Interviewer: The target is an Hpt domain-containing protein from Lachnospiraceae, and the binder is a nanobody.

Target sequence: MLLKECYDSFGGSYETIMQRLPREETVKKFALKFLSDPSFGDLHKALECGDYERAFLAAHSLKGVSSNLAFARLSISSGELTELLRDRESRIPDEESCRELFERVTTDYEAVTKALMELEQNSEADV

Starting nanobody, numbered straight along the chain: QVKLQESGGGLVQPGGSLRLSCASSVPISDSARLGWYRQAPGKQRELVAGIINGPVTYYADSVKGRFTISRDDAKNTVFLQMNSLTTEDTAVYYCNAKGSSDDDDYDYWGQGTQVTVSS

A model of the two together, with the target as the first chain:
């Protein structure tokens, strides 16, 4: 799988990330480290516990990492969830809205991780 | 060091099922990635199934719909349920655990368990 095809498959911006990092090898290295980023797991755990403060922090971190790696679609969906959870004054977010946005984040996250795992597998086969 | 120990392999007829287990000496709740790989004779090791950061699972196209990866954090064990087995599934199966992005040294492999699908 080519790196551009990988980015295209999950709605990432290959053009954007290549402007930020000079070599595809470097982009690939940092993108693959995303498979070990804890933000999605932390978000999932926080929402299961109803800990919306921690959920906000995790969603915000996921948005930030996704934006830095030019995972545009995931950055947008995690950003929307971040804004839902960015409630001051102890408001509890609407549970149906939170579930819907988290499902969207999960879908986008799965697309990213599937493509990155295929990219990683192909690289290991070349060695 | 971390020890991963696979079990549950064996000889099975085509169409049969096996359940593999991978016991870990450390909490698997701290692993960012858990996976099952396989290596057939003369072939390169390939990823079969994985769990990434909670509920996210991955399956290779060749096993999708037939294999199910799962975890039990309380028992520190990862499972691979393998149904509708064919001779193409014959391989040594390896368990793997990888840490978060902050721990680049956390990449551990089991010793492997043989699965043989033959009439």
């Amino acid at each position: 799988m080519l790196l551009k095809e990988c980015y295209d498959s999950f709605g990432g911006s290959y053009e954007t990330i290549m402007q930020r990092l000079p070599r595809e090898e470097t982009v690939k290295k940092f993108a693959l480290k995303f498979l070990s980023d804890p933000s999605f797991g932390d978000l999932h755990k926080a929402l299961e516990c109803g800990d919306y403060e921690r959920a906000f922090l995790a969603a915000h971190s996921l948005k930030g990492v996704s934006s830095n790696l030019a995972f545009a679609r995931l950055s947008i969906s995690s950003g929307e969830l971040t804004e839902l959870l960015r409630d001051r004054e102890s408001r509890i977010p609407d549970e149906e809205s939170c579930r819907e946005l988290f499902e969207r984040v999960t879908t986008d996250y799965e697309a990213v991780t599937k493509a990155l795992m295929e990219l990683e597998q192909n690289s290991e086969a070349d060695v | 060091q971390v020890k991963l120990q696979e079990s549950g392999g064996g000889l099975v007829q085509p169409g049969g099922s096996l359940r593999l287990s991978c016991a870990s000496s450390v909490p698997i709740s701290d692993s960012a990635r858990l996976g099952w790989y396989r290596q057939a004779p003369g072939k390169q090791r390939e990823l079969v199934a994985g769990i990434i950061n909670g509920p996210v699972t991955y399956y290779a196209d060749s096993v999708k719909g037939r294999f199910t990866i799962s975890r039990d954090d309380a028992k520190n064990t990862v499972f691979l349920q393998m149904n509708s087995l064919t001779t193409e599934d014959t391989a040594v199966y390896y368990c793997n655990a990888k840490g978060s992005s902050d721990d680049d040294d956390y990449d551990y492999w089991g010793q492997g368990t043989q699965v043989t699908v033959s009439s």

Designer: Everything we say about better or worse binding here comes from computed interface predictions, as do the structures; no affinity has been measured.

Interviewer: Round one is Ile52→Val, in CDR2. The isoleucine packs on the target's Met117. Does the Ile52→Val variant retain less predicted affinity for the target than the best design so far?

Designer: No, it is predicted to retain about the same, so the starting design stays in place. Val52 still packs on the target's Met117. Both side chains are greasy and close in size, which probably explains why so little changes.

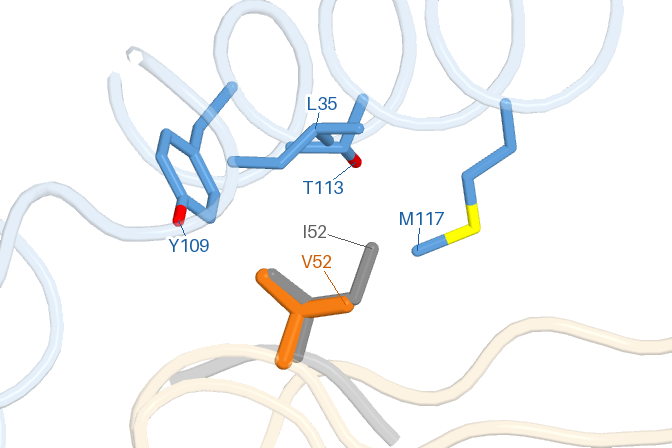
Ile52→Val beside the target's Leu35, Tyr109, Thr113 and Met117, with the old side chain in gray, the new one in orange and the target's residues in blue. Dashes in these pictures mark polar contacts in a single prediction; the discussion ignores those that don't recur across predictions.

Interviewer: Round two pairs Ser29→Asp in CDR1 with Ser100→Leu in CDR3. Ser29 has no steady contact with the target, and Ser100 only grazes the target's Ser36. Ser29→Asp/Ser100→Leu: keep or toss, going by predicted binding?

Designer: Toss; predicted binding worsens. Neither new side chain finds a steady partner. Elsewhere, the binder's Asp30 and Asp105 gain salt bridges with the target's Lys45 and Lys33, while Asp107 comes near the target's Glu124, a like charge. Those contacts don't explain the drop, and the pair leaves open which mutation is responsible.

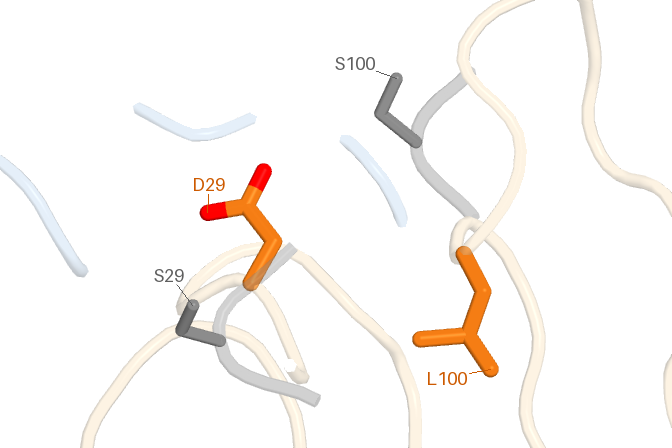
Ser29→Asp and Ser100→Leu, with the old binder laid onto the new pose and no target residue close enough to be drawn.

Interviewer: Round three goes back to the starting design and combines Arg33→Val, in CDR1, with Ile52→Val. Arg33 packs on the target's Leu35 and forms a salt bridge with its Glu120, while Ile52 packs on Met117. Is this variant predicted to bind the target worse?

Designer: Yes, far worse. The model doesn't settle on a trustworthy pose, so there are no new contacts to interpret. Ile52→Val alone was predicted to be neutral, so suspicion falls on Val33, though the pairing itself could also matter.

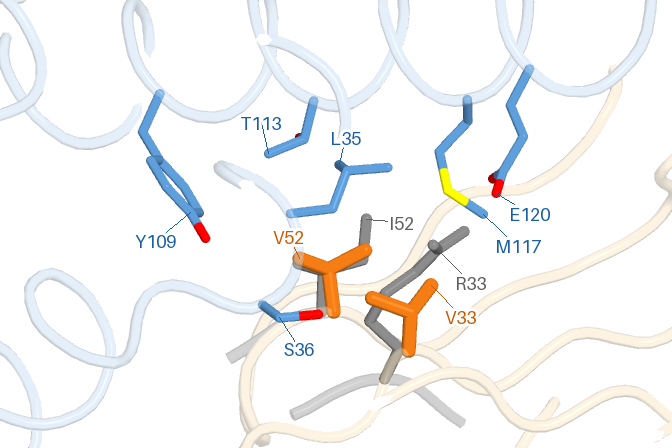
Arg33→Val and Ile52→Val near the target's Leu35, Ser36, Tyr109, Thr113, Met117 and Glu120.

Interviewer: Round four keeps Arg33→Val but joins it to Asn53→Ser in CDR2. Arg33 has the same contacts with the target's Leu35 and Glu120. Asn53 hydrogen-bonds to the backbone of the target's Leu35 and Asp37, and to Tyr109. Does Arg33→Val/Asn53→Ser reduce predicted binding?

Designer: Yes, it reduces it by a large margin. Again the predicted pose is unreliable, so the contacts can't tell us why. Val33 is common to both failures, but Ser53 hasn't yet been seen by itself.

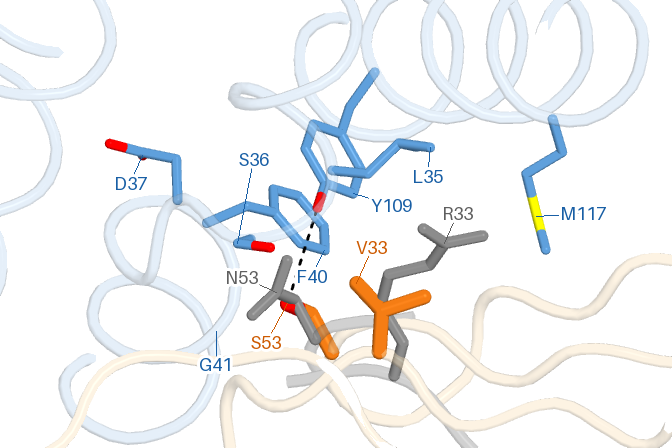
Arg33→Val and Asn53→Ser near the target's Leu35, Ser36, Asp37, Phe40, Gly41, Tyr109 and Met117.

Interviewer: Then round five is Asn53→Ser alone, on the starting design. The asparagine has those hydrogen bonds to Leu35, Asp37 and Tyr109 of the target. In which direction does Asn53→Ser push predicted binding?

Designer: Nowhere; it stays about level, and the starting design remains the best so far. Ser53 hydrogen-bonds to the backbone of the target's Asp37 and Gly41, and the binder's Ser101 now packs on the target's Lys33. Serine is shorter but still polar, so it can plausibly replace some of what asparagine offered.

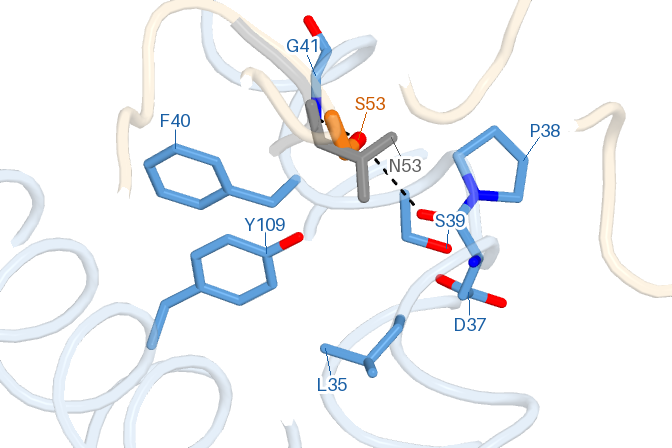
Asn53→Ser near the target's Leu35, Asp37, Pro38, Ser39, Phe40, Gly41 and Tyr109.

Interviewer: Round six is Val56→Tyr in CDR2 with Ser101→Tyr in CDR3. Val56 packs on the target's Phe40, Tyr109 and Glu110. Ser101 packs on the target's Ser36, and the two share a backbone-to-backbone hydrogen bond. Should this pair be considered a predicted gain of binding?

Designer: No, it is predicted to lose binding. Tyr56 packs on the target's Glu110 and Thr113, giving up Phe40 and Tyr109. Tyr101 packs on Lys33 and Asp37, and the hydrogen bond to Ser36 is gone. Two much larger side chains may disturb a fit that suited small ones, but the pair doesn't show which costs more.

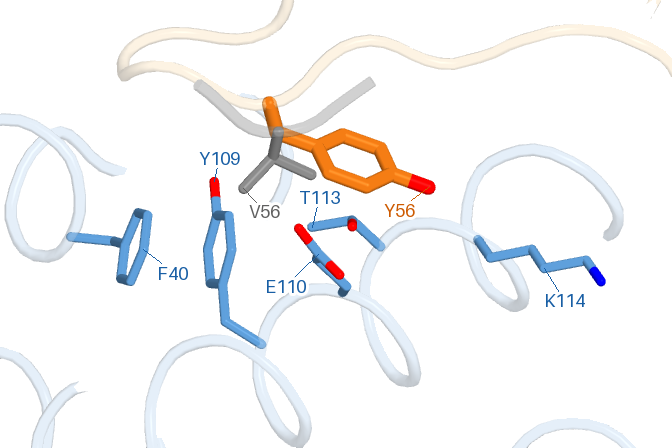
Val56→Tyr near the target's Phe40, Tyr109, Glu110, Thr113 and Lys114.

Interviewer: Round seven is Tyr58→His in CDR2, still on the starting design. The tyrosine packs on the target's Lys114 and Met117. Does the histidine variant retain less predicted affinity than the best design so far?

Designer: No, it is predicted to hold more, and it becomes the best design so far. His58 packs on the target's Glu110, Thr113, Lys114 and Met117, and hydrogen-bonds to Thr113. A smaller, polar ring seems to suit this mixed surface.

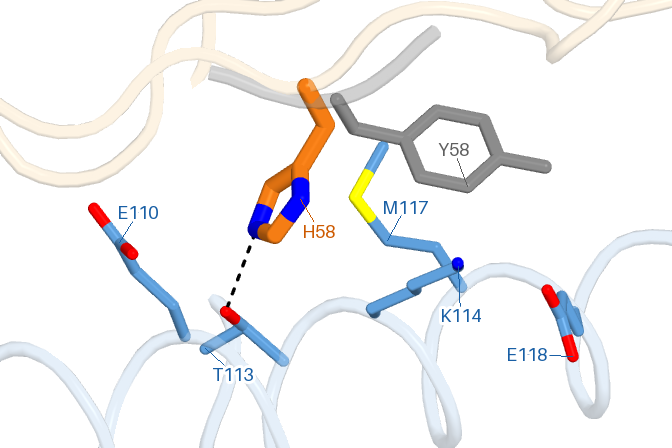
Tyr58→His near the target's Glu110, Thr113, Lys114, Met117 and Glu118.

Interviewer: Round eight adds Ile52→Val/Asn53→Ser to the His58 design. In this design Ile52 packs on the target's Leu35, Thr113 and Met117, while Asn53 hydrogen-bonds to the Asp37 backbone and to Tyr109. Keep or toss, on predicted binding?

Designer: Keep; predicted binding improves, and both mutations carry forward alongside His58. Val52 packs on the target's Tyr109 and Thr113, and Ser53 hydrogen-bonds to the backbone of Asp37 and Gly41. The binder's Pro55 loses its packing on Phe40. Each mutation looked neutral alone in the starting design, so the gain may depend on the combination or on His58. The contacts don't settle it.

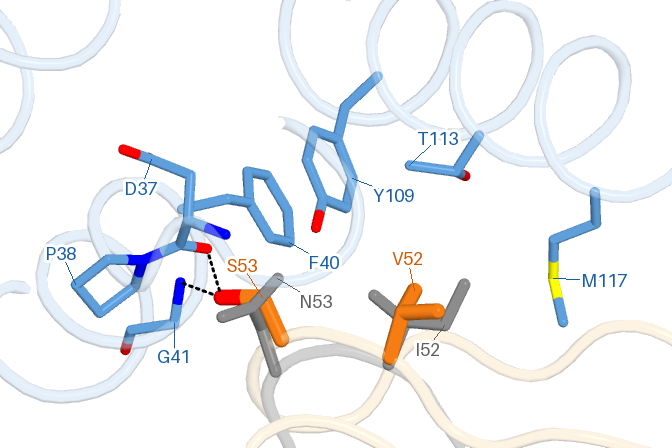
Ile52→Val and Asn53→Ser near the target's Asp37, Pro38, Phe40, Gly41, Tyr109, Thr113 and Met117.

Interviewer: Round nine reverses an earlier step: His58→Tyr, in the new best design. His58 hydrogen-bonds to the target's Thr113 and packs on Thr113, Lys114 and Met117. Is the tyrosine variant predicted to bind worse?

Designer: Yes, far worse. Tyr58 packs only on the target's Met117, and the neighboring Val52 loses its packing on Tyr109 and Thr113. The likely reason is that the bulkier ring fits poorly here, costing its neighbor contacts as well as its own.

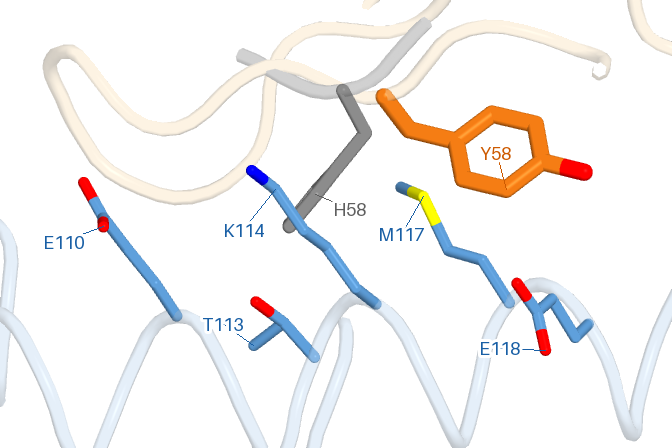
His58→Tyr near the target's Glu110, Thr113, Lys114, Met117 and Glu118.

Interviewer: Round ten is Arg33→Lys with Gly50→Asn, at the start of CDR2. Arg33 packs on the target's Leu35 and has a salt bridge with Glu120; Gly50 only grazes Met117. Does the pair reduce predicted binding?

Designer: Yes, by a large margin. The predicted pose is too uncertain to read contacts from. Lysine keeps the positive charge at 33, so charge alone evidently doesn't rescue this pair. Whether Lys33 or the added side chain at 50 does the harm can't be separated.

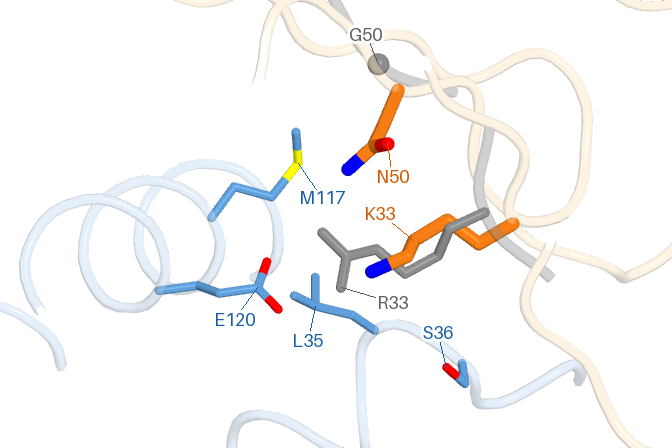
Arg33→Lys and Gly50→Asn near the target's Leu35, Ser36, Met117 and Glu120.

Interviewer: Round eleven tries Arg33→Ala alone. That removes the side chain that packs on the target's Leu35 and pairs with Glu120. In which direction does it push predicted binding?

Designer: Upward, and strongly; this is the new best design so far. The binder shifts its pose. Ala33 still packs on the target's Leu35, Ser31 now hydrogen-bonds to the Ser36 backbone and packs on Pro38, and Tyr37 hydrogen-bonds to the Met117 backbone. Some contacts go: Ala32 with Ser36, Gln44 with Ala125, and Ser53 with the Asp37 backbone. A small side chain at 33 probably lets the binder settle into this arrangement, which outweighs the lost salt bridge.

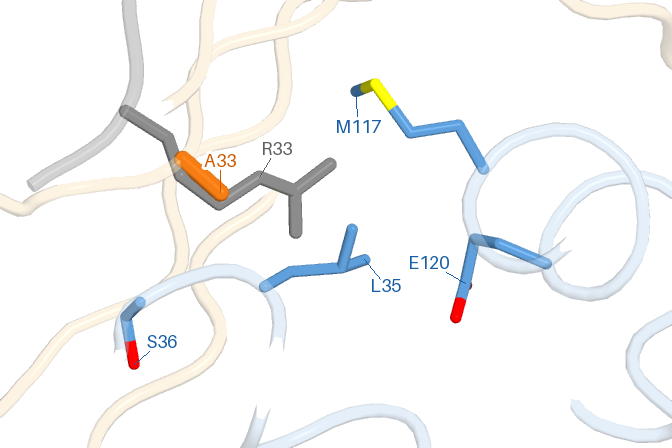
Arg33→Ala near the target's Leu35, Ser36, Met117 and Glu120.

Interviewer: Round twelve, on the Ala33 design, is Gly35→Arg in CDR1 with Val52→Ala. Gly35 barely reaches the target's Met117, and Val52 packs on Tyr109 and Thr113. Should this be considered a predicted gain of binding?

Designer: No, it is predicted to lose a great deal. Arg35 does form a salt bridge with the target's Glu120, and Ala52 keeps only Thr113. Three other contacts appear: Gln44 with Ala125, Ser53 with the Asp37 backbone, and Pro55 with His44. But Tyr37 loses its contacts with Met117 and Glu120, and Gly54 its backbone hydrogen bond to His44. A large side chain in place of glycine may force that rearrangement, though Ala52 could contribute.

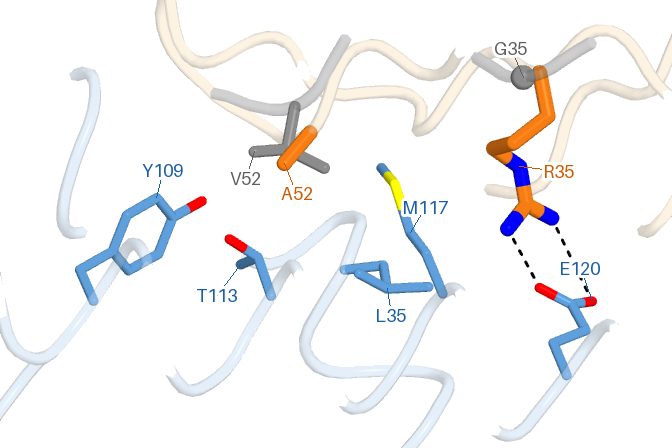
Gly35→Arg and Val52→Ala near the target's Leu35, Tyr109, Thr113, Met117 and Glu120.

Interviewer: Round thirteen is Ala33→Val with Gly99→Asn in CDR3. Ala33 packs on the target's Leu35, and Gly99 just skims Ser36. Does this variant retain less predicted affinity than the best design so far?

Designer: Yes, far less. Val33 still packs on Leu35, and Asn99 still only skims Ser36. Ser31 loses its hydrogen bond to the Ser36 backbone, and Tyr37 loses its contacts with Met117 and Glu120. New contacts from Pro55 to His44, and from Ser100 to Lys33 and Ser36, don't compensate. Extra bulk at 33 is a plausible culprit, but Asn99 came with it.

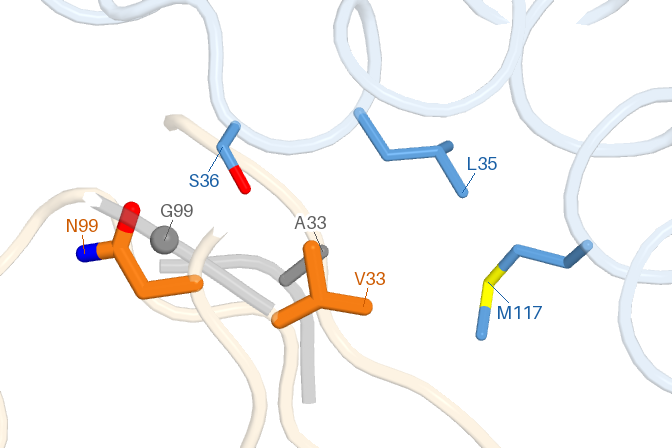
Ala33→Val and Gly99→Asn near the target's Leu35, Ser36 and Met117.

Interviewer: Round fourteen is Lys98→Ser in CDR3. Lys98 packs on the target's Leu35 and Glu120 and forms a salt bridge with Glu120. Keep or toss, on predicted binding?

Designer: Toss; predicted binding worsens severely. Ser98 merely brushes the target's Ser36, the pose shifts, and Gly54 loses its backbone hydrogen bond to His44. Serine is short and uncharged, so it can't replace lysine's attraction to Glu120, which is the likely reason.

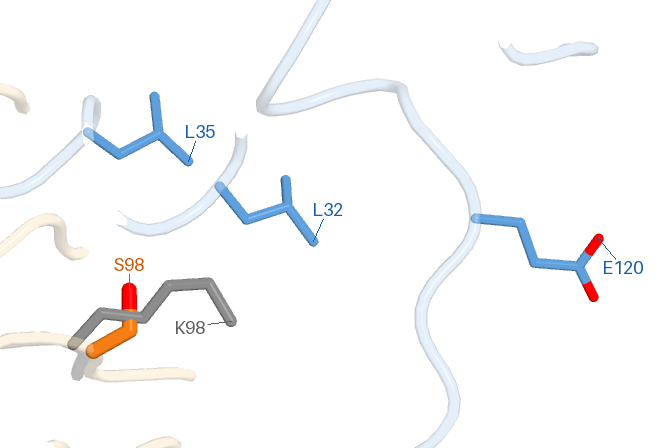
Lys98→Ser near the target's Leu32, Leu35 and Glu120.

Interviewer: Round fifteen is Tyr59→Arg in CDR2. The tyrosine hardly meets the target's Lys114. Is the arginine variant predicted to bind worse?

Designer: Yes, worse. Arg59 hardly meets Lys114 either. Pro55 gains packing on the target's His44, while Gly54 loses its backbone hydrogen bond there. Another positive charge in the neighborhood of Lys114 may be unwelcome, but the direct contacts explain little.

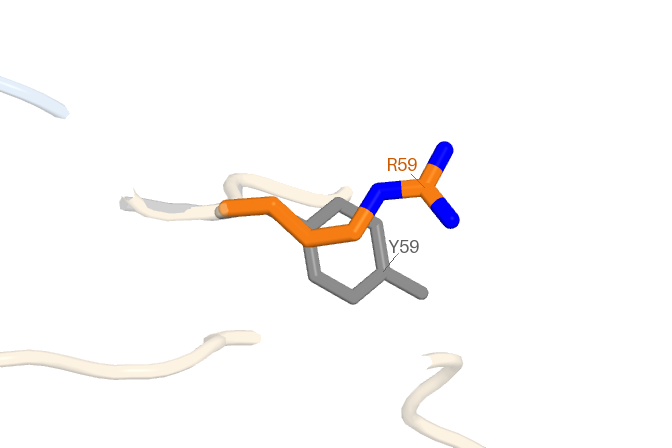
Tyr59→Arg, with no target residue close enough to be drawn.

Interviewer: Round sixteen keeps Tyr59→Arg and adds Ser31→Asn in CDR1. Ser31 hydrogen-bonds to the target's Ser36 backbone and packs on Pro38; Tyr59 is still at the fringe near Lys114. Does the pair reduce predicted binding?

Designer: Yes, it reduces it. Asn31 keeps the hydrogen bond to Ser36 but loses the packing on Pro38. Arg59 again makes little contact, and Gly54 and Pro55 change as they did before. Since Tyr59→Arg was already predicted to be worse alone, asparagine's own effect stays unclear.

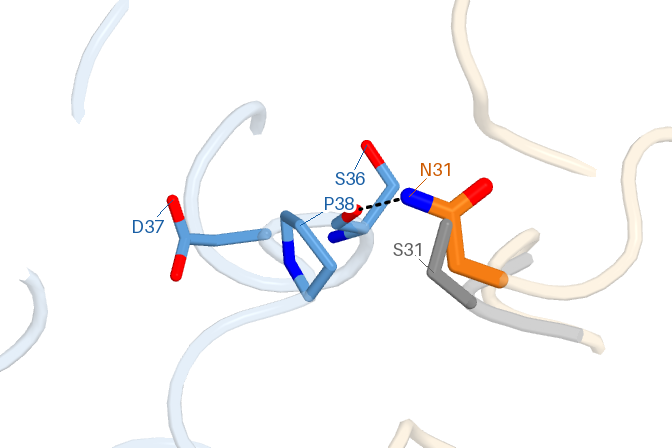
Ser31→Asn near the target's Ser36, Asp37 and Pro38.

Interviewer: Which design is best overall?

Designer: The Ala33 design from round eleven, predicted to bind far better than the start. It carries Arg33→Ala, Ile52→Val, Asn53→Ser and Tyr58→His.

Best design: QVKLQESGGGLVQPGGSLRLSCASSVPISDSAALGWYRQAPGKQRELVAGIVSGPVTHYADSVKGRFTISRDDAKNTVFLQMNSLTTEDTAVYYCNAKGSSDDDDYDYWGQGTQVTVSS

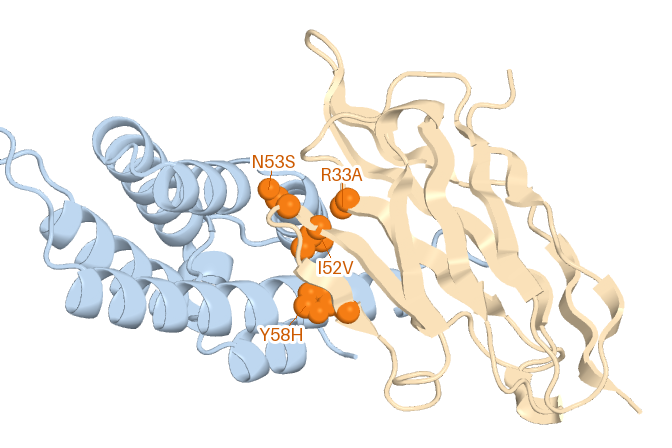
The whole final complex, with the target in pale blue, the binder in pale orange and the side chains that differ from the start as orange spheres.

Interviewer: So what does this target want from a binder?

Designer: The predictions favor a small side chain at 33, against the target's Leu35. Alanine beats arginine there in a direct swap, while valine and lysine appear only in losing pairs, so the case against them is suggestive. At 98 they favor a long, positive side chain to meet the target's Glu120; serine fails alone.

At 58 they favor histidine, which can pack around Thr113 and hydrogen-bond to it. Tyrosine does worse in both direct comparisons. Nearby, a modest greasy residue at 52 and a small polar one at 53 suit the surface, though their benefit shows only together, with His58 present. Val56 covers Phe40, Tyr109 and Glu110, and Ser31 reaches Ser36 and Pro38; both are best left alone on present evidence, although their replacements were tested only in pairs.

What to avoid is bulk where the binder sits close, with glycines 35, 50 and 99 as tentative cases because each was changed alongside something else. Arginine at 59, near Lys114, is also disfavored. And a new salt bridge is no guarantee: two rounds gain one and are still predicted to bind worse. The predictions favor keeping the overall fit over adding any single contact.